# Side-chain replacements in a minibinder against 4-oxalocrotonate tautomerase

The starting design was a helical minibinder of 69 residues, modelled against a 4-oxalocrotonate tautomerase from Pseudomonadota.

Target sequence: MPMIELSFSAGALPEPNLKALLHRATKVLMWWEKIPDTEAARHVAWTFAQEFPEGRLNIGGMGPGKPRYRYTVSTIEGLMDDRAKQGVMRDLVRITLEAEGVPHDHENAARVWCLFNDVPRSNWGIGGVPFAPSGYLSCLSEIQTGADKPVR

Starting binder: SRTALELAIEIAKKFGVEFDEEELKKMSALELIKFLVKNDVPYGMGDEELTDKYMKVAGKEYLEELAAQ

Co-folded model of the target and the binder:
Amino acid sequence: MPMIELSFSAGALPEPNLKALLHRATKVLMWWEKIPDTEAARHVAWTFAQEFPEGRLNIGGMGPGKPRYRYTVSTIEGLMDDRAKQGVMRDLVRITLEAEGVPHDHENAARVWCLFNDVPRSNWGIGGVPFAPSGYLSCLSEIQTGADKPVR
Amino acid sequence: SRTALELAIEIAKKFGVEFDEEELKKMSALELIKFLVKNDVPYGMGDEELTDKYMKVAGKEYLEELAAQ
Repeated sequence: MPMIELSFSAGALPEPNLKALLHRATKVLMWWEKIPDTEAARHVAWTFAQEFPEGRLNIGGMGPGKPRYRYTVSTIEGLMDDRAKQGVMRDLVRITLEAEGVPHDHENAARVWCLFNDVPRSNWGIGGVPFAPSGYLSCLSEIQTGADKPVR
Repeated sequence: SRTALELAIEIAKKFGVEFDEEELKKMSALELIKFLVKNDVPYGMGDEELTDKYMKVAGKEYLEELAAQ
């Protein structure tokens, strides 16, 4: 269950490119978390984007430079090992630079940062309830088997 | 049309992942995804359409496997 927060420089991406980037970022996280692409799985994969205008994002305490991108990925502790996290890091850089329309070189890649929060299951509240192993399996089972689809 | 197994084999070949087809045939949909991720297959791997198709088919087979339990 990934939660992805993208904070980035305002005006860095045309709106269609941003929309496509958020879609692709969701797919990247589902891939590396090993989540099969079902309707239920998509409902628990959330991606947020927030733009920061001039004066709200400083580089080295100065005014605007080239665009900056920070991904903060929260995931249930244990779902991704270090190899999976490194896969996410590489894939997010790739798709971000593609969305900006610039070459994938060291200088451009360094403008994209990715941080991970491994959240203990008990610290992840869903609908006002701490996520527990049995609650997690039950929730995913209902969503992924279509149990939350209208039947009656 | 294409099963998750057939698509996983195509992805493994395209990315140069060593595999034993008889071992893959025994895997569930989740085990196939785990196999590709454990071998560091990136999302898209130069063919995003193939990757997206695989994940959708794997999702369908995963639901079918759950329903058969």

The binder faced the target with its third and fourth helices and the loop between them. Binder residues L36, V37, V41, Y43, T51, Y54 and M55 gathered around W31, on a target helix, while L30, I33 and Y62 rested against P36 in the target loop that follows. Binder D40 and E48 formed salt bridges with target R83 and R24, respectively.

All structures and binding effects here are model predictions, so experiments might show something different. Each mutant was made from the running best, initially the starting design, and compared with it.

## D40Q and V41T

With D40Q and V41T in the binder's connecting loop, predicted binding was greatly reduced. D40 had paired with target R83, and V41 had lain against target W31 while hydrogen-bonding to it through its backbone. The mutant could not be placed reliably on the target. Glutamine lacks the charge for a salt bridge and threonine makes a nonpolar contact more polar, so either could have been responsible.

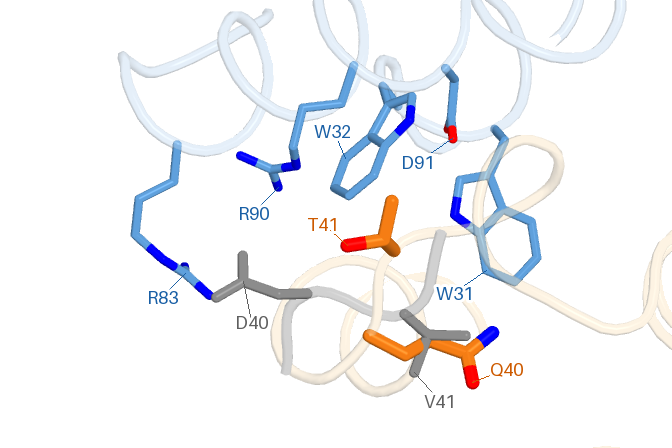
D40Q and V41T laid onto the earlier design's pose near target W31 and R83, with old side chains in gray, new ones in orange and target residues in blue. These views use one predicted model apiece and draw its polar contacts as dashes; the discussion ignores those that don't recur across predictions.

## I33F and V41Y

The mutant carrying I33F and V41Y was predicted to bind worse. In the third helix, F33 kept isoleucine's contacts with target K34 and P36 and also reached W31 and I35, while binder M55 gained a contact with target M30. Y41 preserved the backbone hydrogen bond to target W31 but no longer nestled against it. That loss may have outweighed the additions, although neither replacement was tried alone.

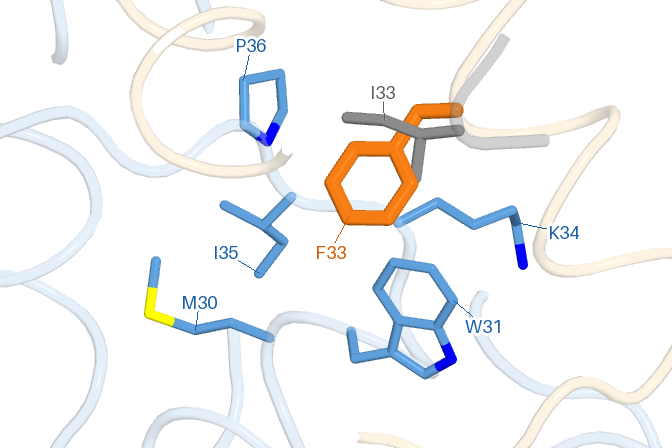
I33F beside target W31, K34, I35 and P36.

## K60E and Y62M

K60E and Y62M, both in the fourth helix, came out ahead in the prediction, and this mutant became the running best. Position 60 had no lasting contact with the target as either lysine or glutamate. M62 lay against target P36 as tyrosine had. A flexible, nonpolar methionine can suit a proline ring, but the contacts did not reveal which replacement helped.

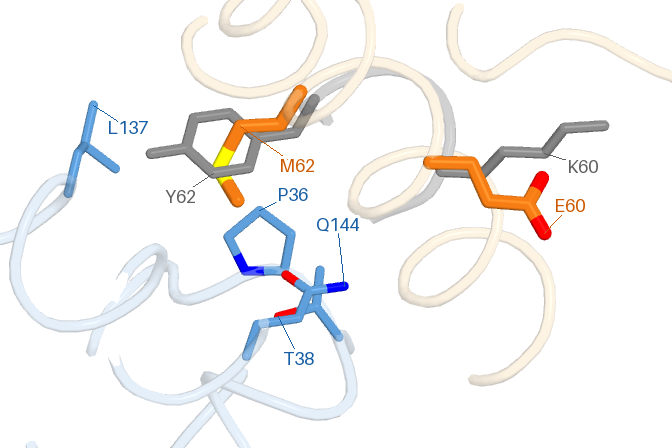
Y62M and K60E, with target P36, T38, L137 and Q144.

## P42M and L63Q

Predicted affinity fell sharply with P42M and L63Q. Binder P42, in the loop, had only grazed target W31, W32 and D91, and L63, in the fourth helix, had leaned on target T38. No dependable binding pose emerged. Removing the proline may have loosened the loop, or the polar glutamine may have been a poor substitute for leucine.

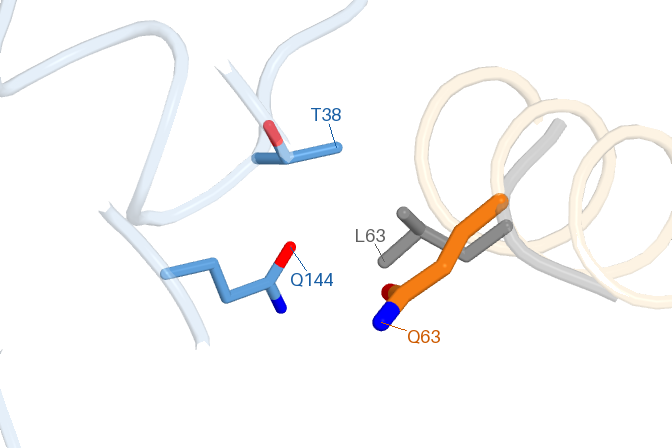
L63Q laid onto the earlier design's pose near target T38 and Q144.

## M55F

On its own, M55F was predicted to be strongly deleterious. From the fourth helix, M55 had touched target W31 and P36 and shared a backbone-to-backbone hydrogen bond with target D37. With phenylalanine, the binder's placement became uncertain. Both side chains are hydrophobic, which suggests that shape mattered: a rigid ring may not fit where methionine can bend.

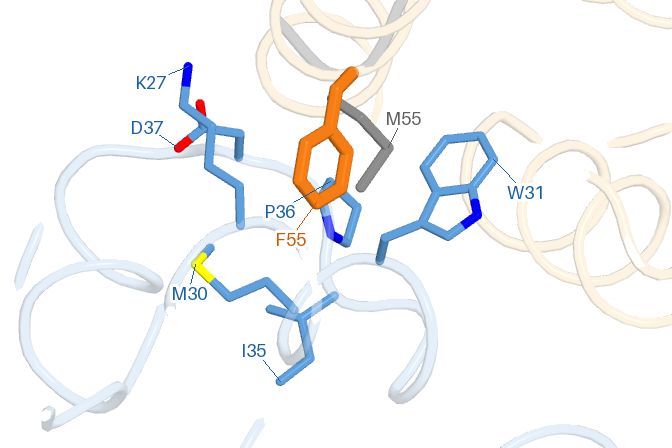
M55F among target M30, W31, P36 and D37.

## V41L and P42L

The neighboring loop replacements V41L and P42L left the binder far behind in the prediction, without a well-defined pose. V41 had supplied both packing and a backbone hydrogen bond at target W31, whereas P42 had merely brushed the surface. Valine and proline restrict the backbone more than leucine does, so the pair may have been holding the loop in shape.

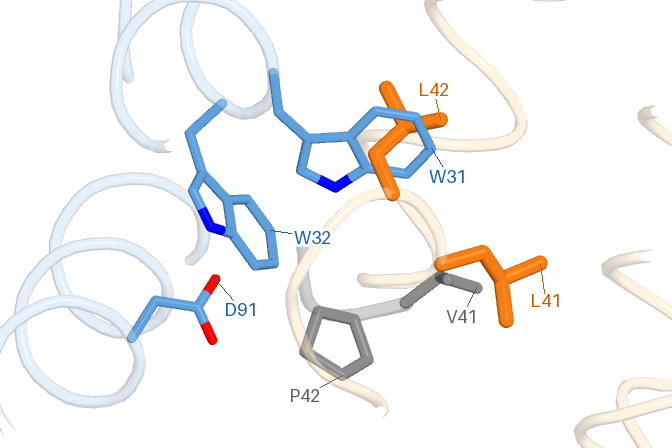
V41L and P42L laid onto the earlier design's pose near target W31, W32 and D91.

## F15N

Predicted binding was improved by F15N, which joined K60E and Y62M in the running best. Position 15 lies in the binder's first helix, and neither residue made steady contact with the target. The interface contacts therefore offered no explanation, and any effect was presumably indirect, perhaps through the binder's own fold.

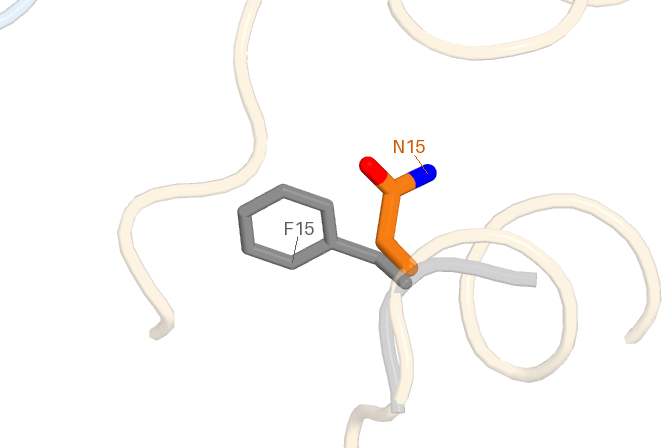
F15N, with no target residue close enough to be drawn.

## G59A

G59A caused a large fall in predicted affinity. In the fourth helix, G59 had made only glancing contact with target P36, D37 and T38, and alanine pressed against all of them. Alanine usually favors a helix, but here its methyl group probably crowded the target loop. Added contact can be costly where the partners already sit close together.

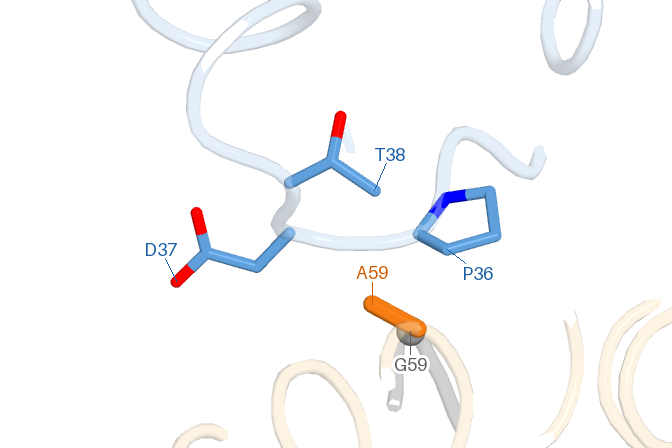
G59A facing target P36, D37 and T38.

## L36F and E48D

Together, L36F and E48D were predicted to be deleterious. F36, in the third helix, still met target W31, and D48, in the fourth, kept the salt bridge to target R24. Nearby, binder V37 lost contact with W31 and binder D40 settled against target R83. The bulkier ring or the shorter acid may have shifted the fit, but the contacts did not single out a cause.

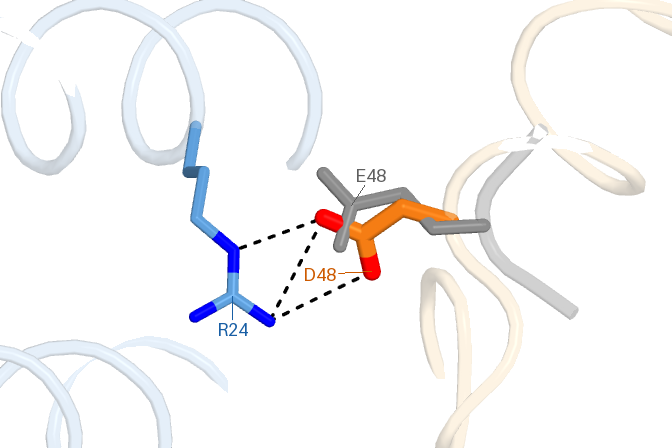
E48D beside target R24.

## V37A and M55R

The combination of V37A and M55R was predicted to bind much worse. In the third helix, V37 had touched target W31, W32 and K34, of which alanine retained only K34. R55 kept the W31 contact and the backbone bond to target D37, and it added contact with D37 and a hydrogen bond to the backbone of target I35. These additions may not have repaid the cost of putting a charge in a largely nonpolar spot, though the smaller residue at 37 could also have contributed.

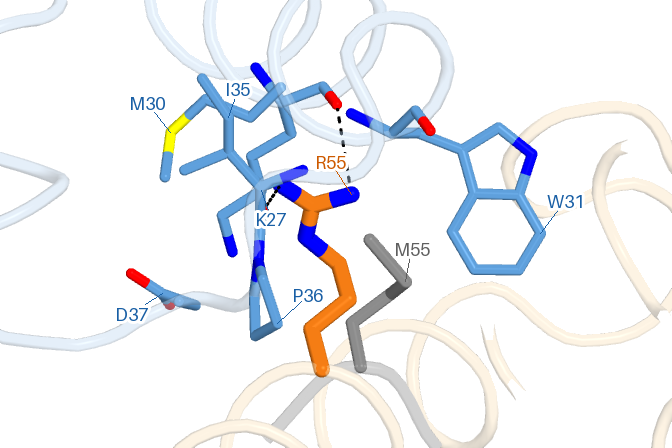
M55R among target W31, I35, P36 and D37.

## L36R and M45N

L36R with M45N greatly reduced predicted binding, and no convincing complex was obtained. Binder L36 had rested on target W31, and M45, in the loop, had lain along target R94. Both replacements exchanged a hydrophobic side chain for a charged or polar one, plausibly weakening the packing against the tryptophan ring and the arginine's hydrocarbon stem.

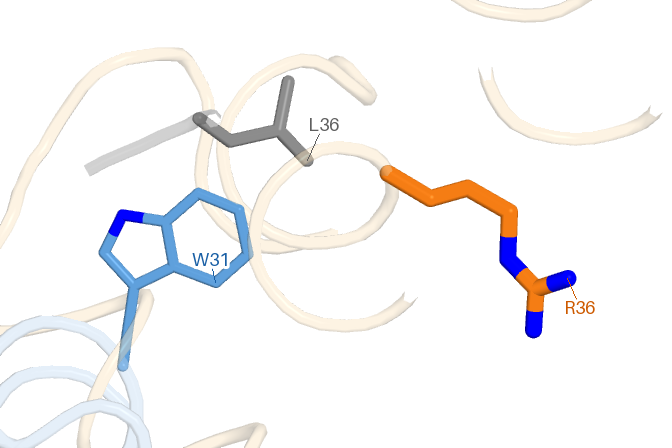
L36R laid onto the earlier design's pose beside target W31.

## M55L and L63A

Predicted affinity dropped steeply with M55L and L63A. L55 maintained the contact with target W31 and the backbone bond to target D37, but A63 no longer reached target T38. Elsewhere, binder Y54 lost W31, while binder A58 and D40 gained contacts with target P36 and R83, respectively. Leucine's branching may have disturbed the packing around the tryptophan, or the lost T38 contact may have mattered more.

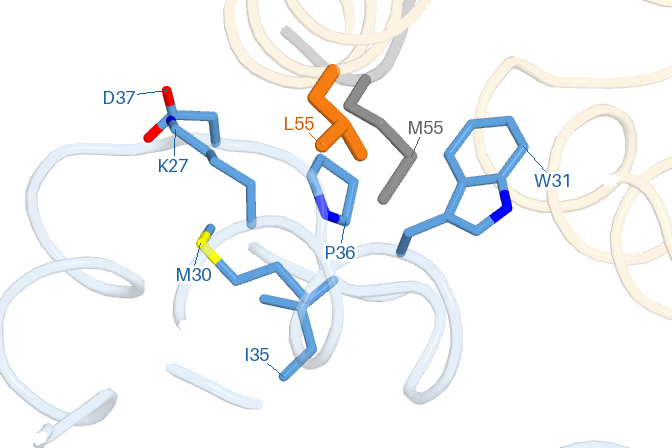
M55L among target M30, W31, P36 and D37.

## Y43H and L63H

The double replacement Y43H and L63H came out far behind in the prediction. From the loop, binder Y43 had spread across target K27, V28 and W31, with its backbone hydrogen-bonded to target D91 and R94. Binder L63 had touched target T38. The mutant had no trustworthy pose, possibly because histidine is smaller than tyrosine and more polar than leucine, making it a poor match for either surface.

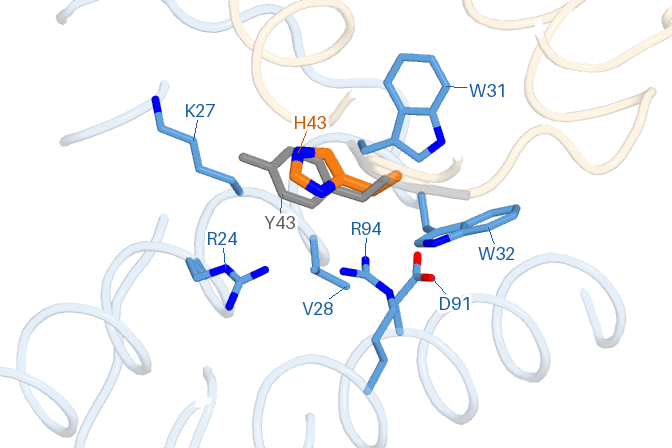
Y43H near target K27, V28, W31, D91 and R94.

## L66A

L66A left predicted binding essentially unchanged and was not kept. Near the end of the fourth helix, L66 had touched target I143, and alanine gave up that contact. This peripheral hydrophobic patch apparently contributed little.

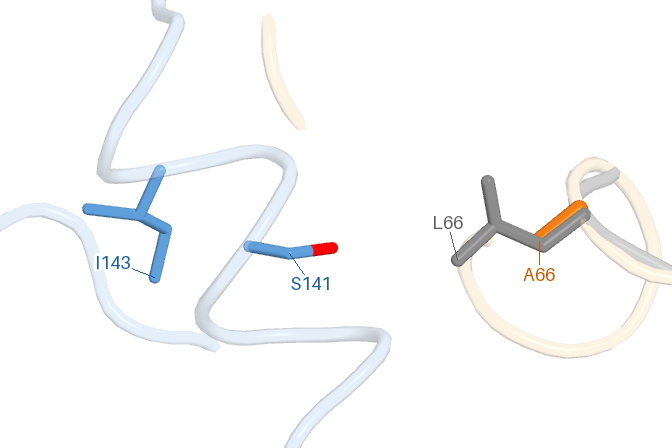
L66A near target S141 and I143.

## K38Q and Y54F

K38Q together with Y54F was predicted to be beneficial, and both were carried into the running best. In the third helix, K38 had by then only a faint contact with target R83, whereas Q38 made a backbone hydrogen bond to it, as lysine had in the starting design. Removing a positive charge near the arginine may have eased that approach. F54, in the fourth helix, stayed against target W31 without tyrosine's hydroxyl, and binder K56 lost its packing with target D37. The gain could not be assigned to either replacement.

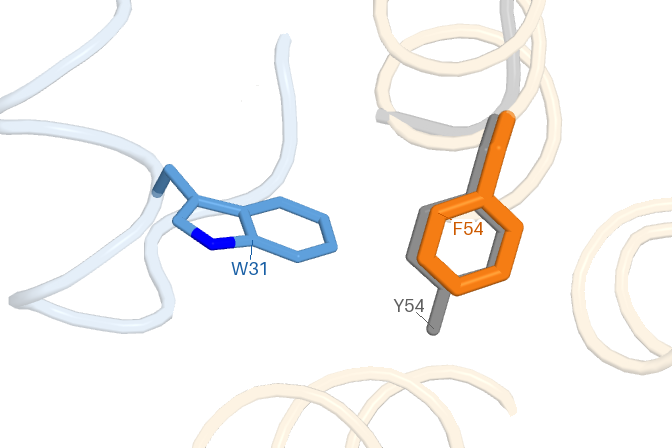
Y54F beside target W31.

## K56N

K56N was predicted to be neutral, so the running best kept its lysine. In the fourth helix, K56 had only skimmed target D37, and asparagine made similarly light contact with target D37 and R42. The positive charge seemed to matter little, despite the nearby aspartate.

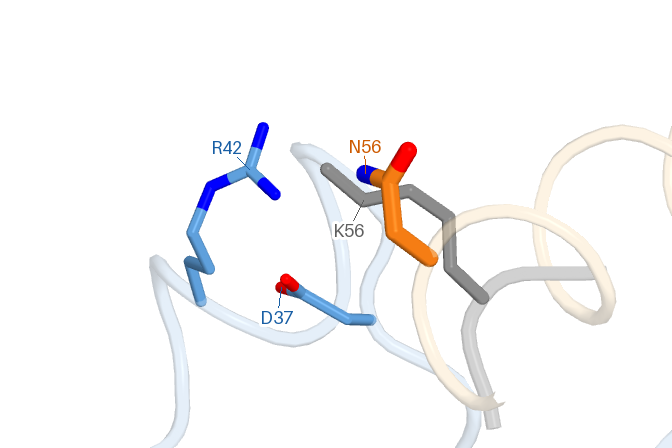
K56N near target D37 and R42.

## V37N

Predicted affinity held about level with V37N, which was not adopted. Asparagine lost valine's contact with target W31 but still touched target W32 and K34. It added hydrogen bonds to the backbone of W32 and to target R83, while binder D40 and K56 gained packing with target R83 and D37, respectively. The new interactions may have roughly balanced the lost nonpolar contact.

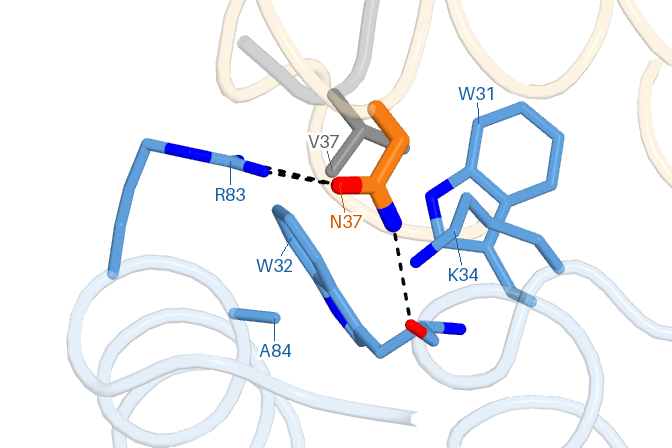
V37N among target W31, W32, K34 and R83.

## The resulting design and what the target favors

The best design overall carried F15N, K38Q, Y54F, K60E and Y62M. It was predicted to bind far better than the starting design, with a confidently modelled interface.

Final binder: SRTALELAIEIAKKNGVEFDEEELKKMSALELIKFLVQNDVPYGMGDEELTDKFMKVAGEEMLEELAAQ

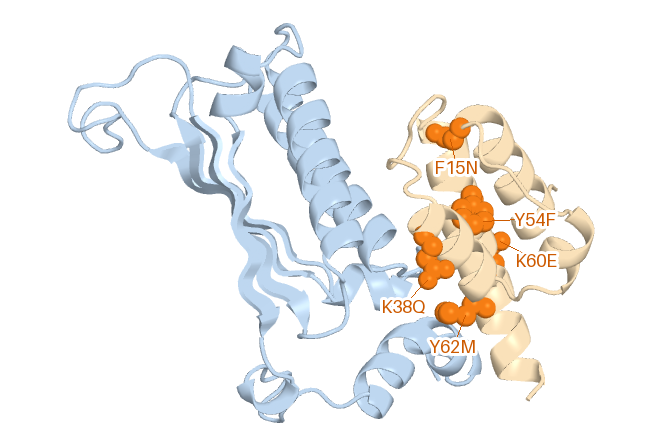
The whole final complex, with the target in pale blue, the binder in pale orange and the side chains that differ from the start as orange spheres.

The predictions favor a close, mostly nonpolar fit around target W31, provided by binder L36, V41, Y43, T51, F54 and M55. Position 54 accepted either tyrosine or phenylalanine, and position 37 either valine or a hydrogen-bonding asparagine. At the target loop from P36 to T38, the clearest preferences were for flexible methionine at binder position 55 and glycine at 59, with hydrophobic L30, I33, M62 and L63 alongside.

Around this core, the favored design kept acidic side chains at 40 and 48 for target R83 and R24, neutral glutamine at 38, and a loop whose backbone bonded to target W31, D91 and R94. Support for retaining L36, D40, V41, P42, Y43, M45, E48 and L63 is less direct, since each was changed only in a pair. Binder positions 56 and 66 appeared tolerant.

The predictions argue against a rigid ring at 55, added bulk at 59, reworking the loop from 40 to 45, and putting charges into the cluster around target W31. They favor preserving that fit over simply adding contacts.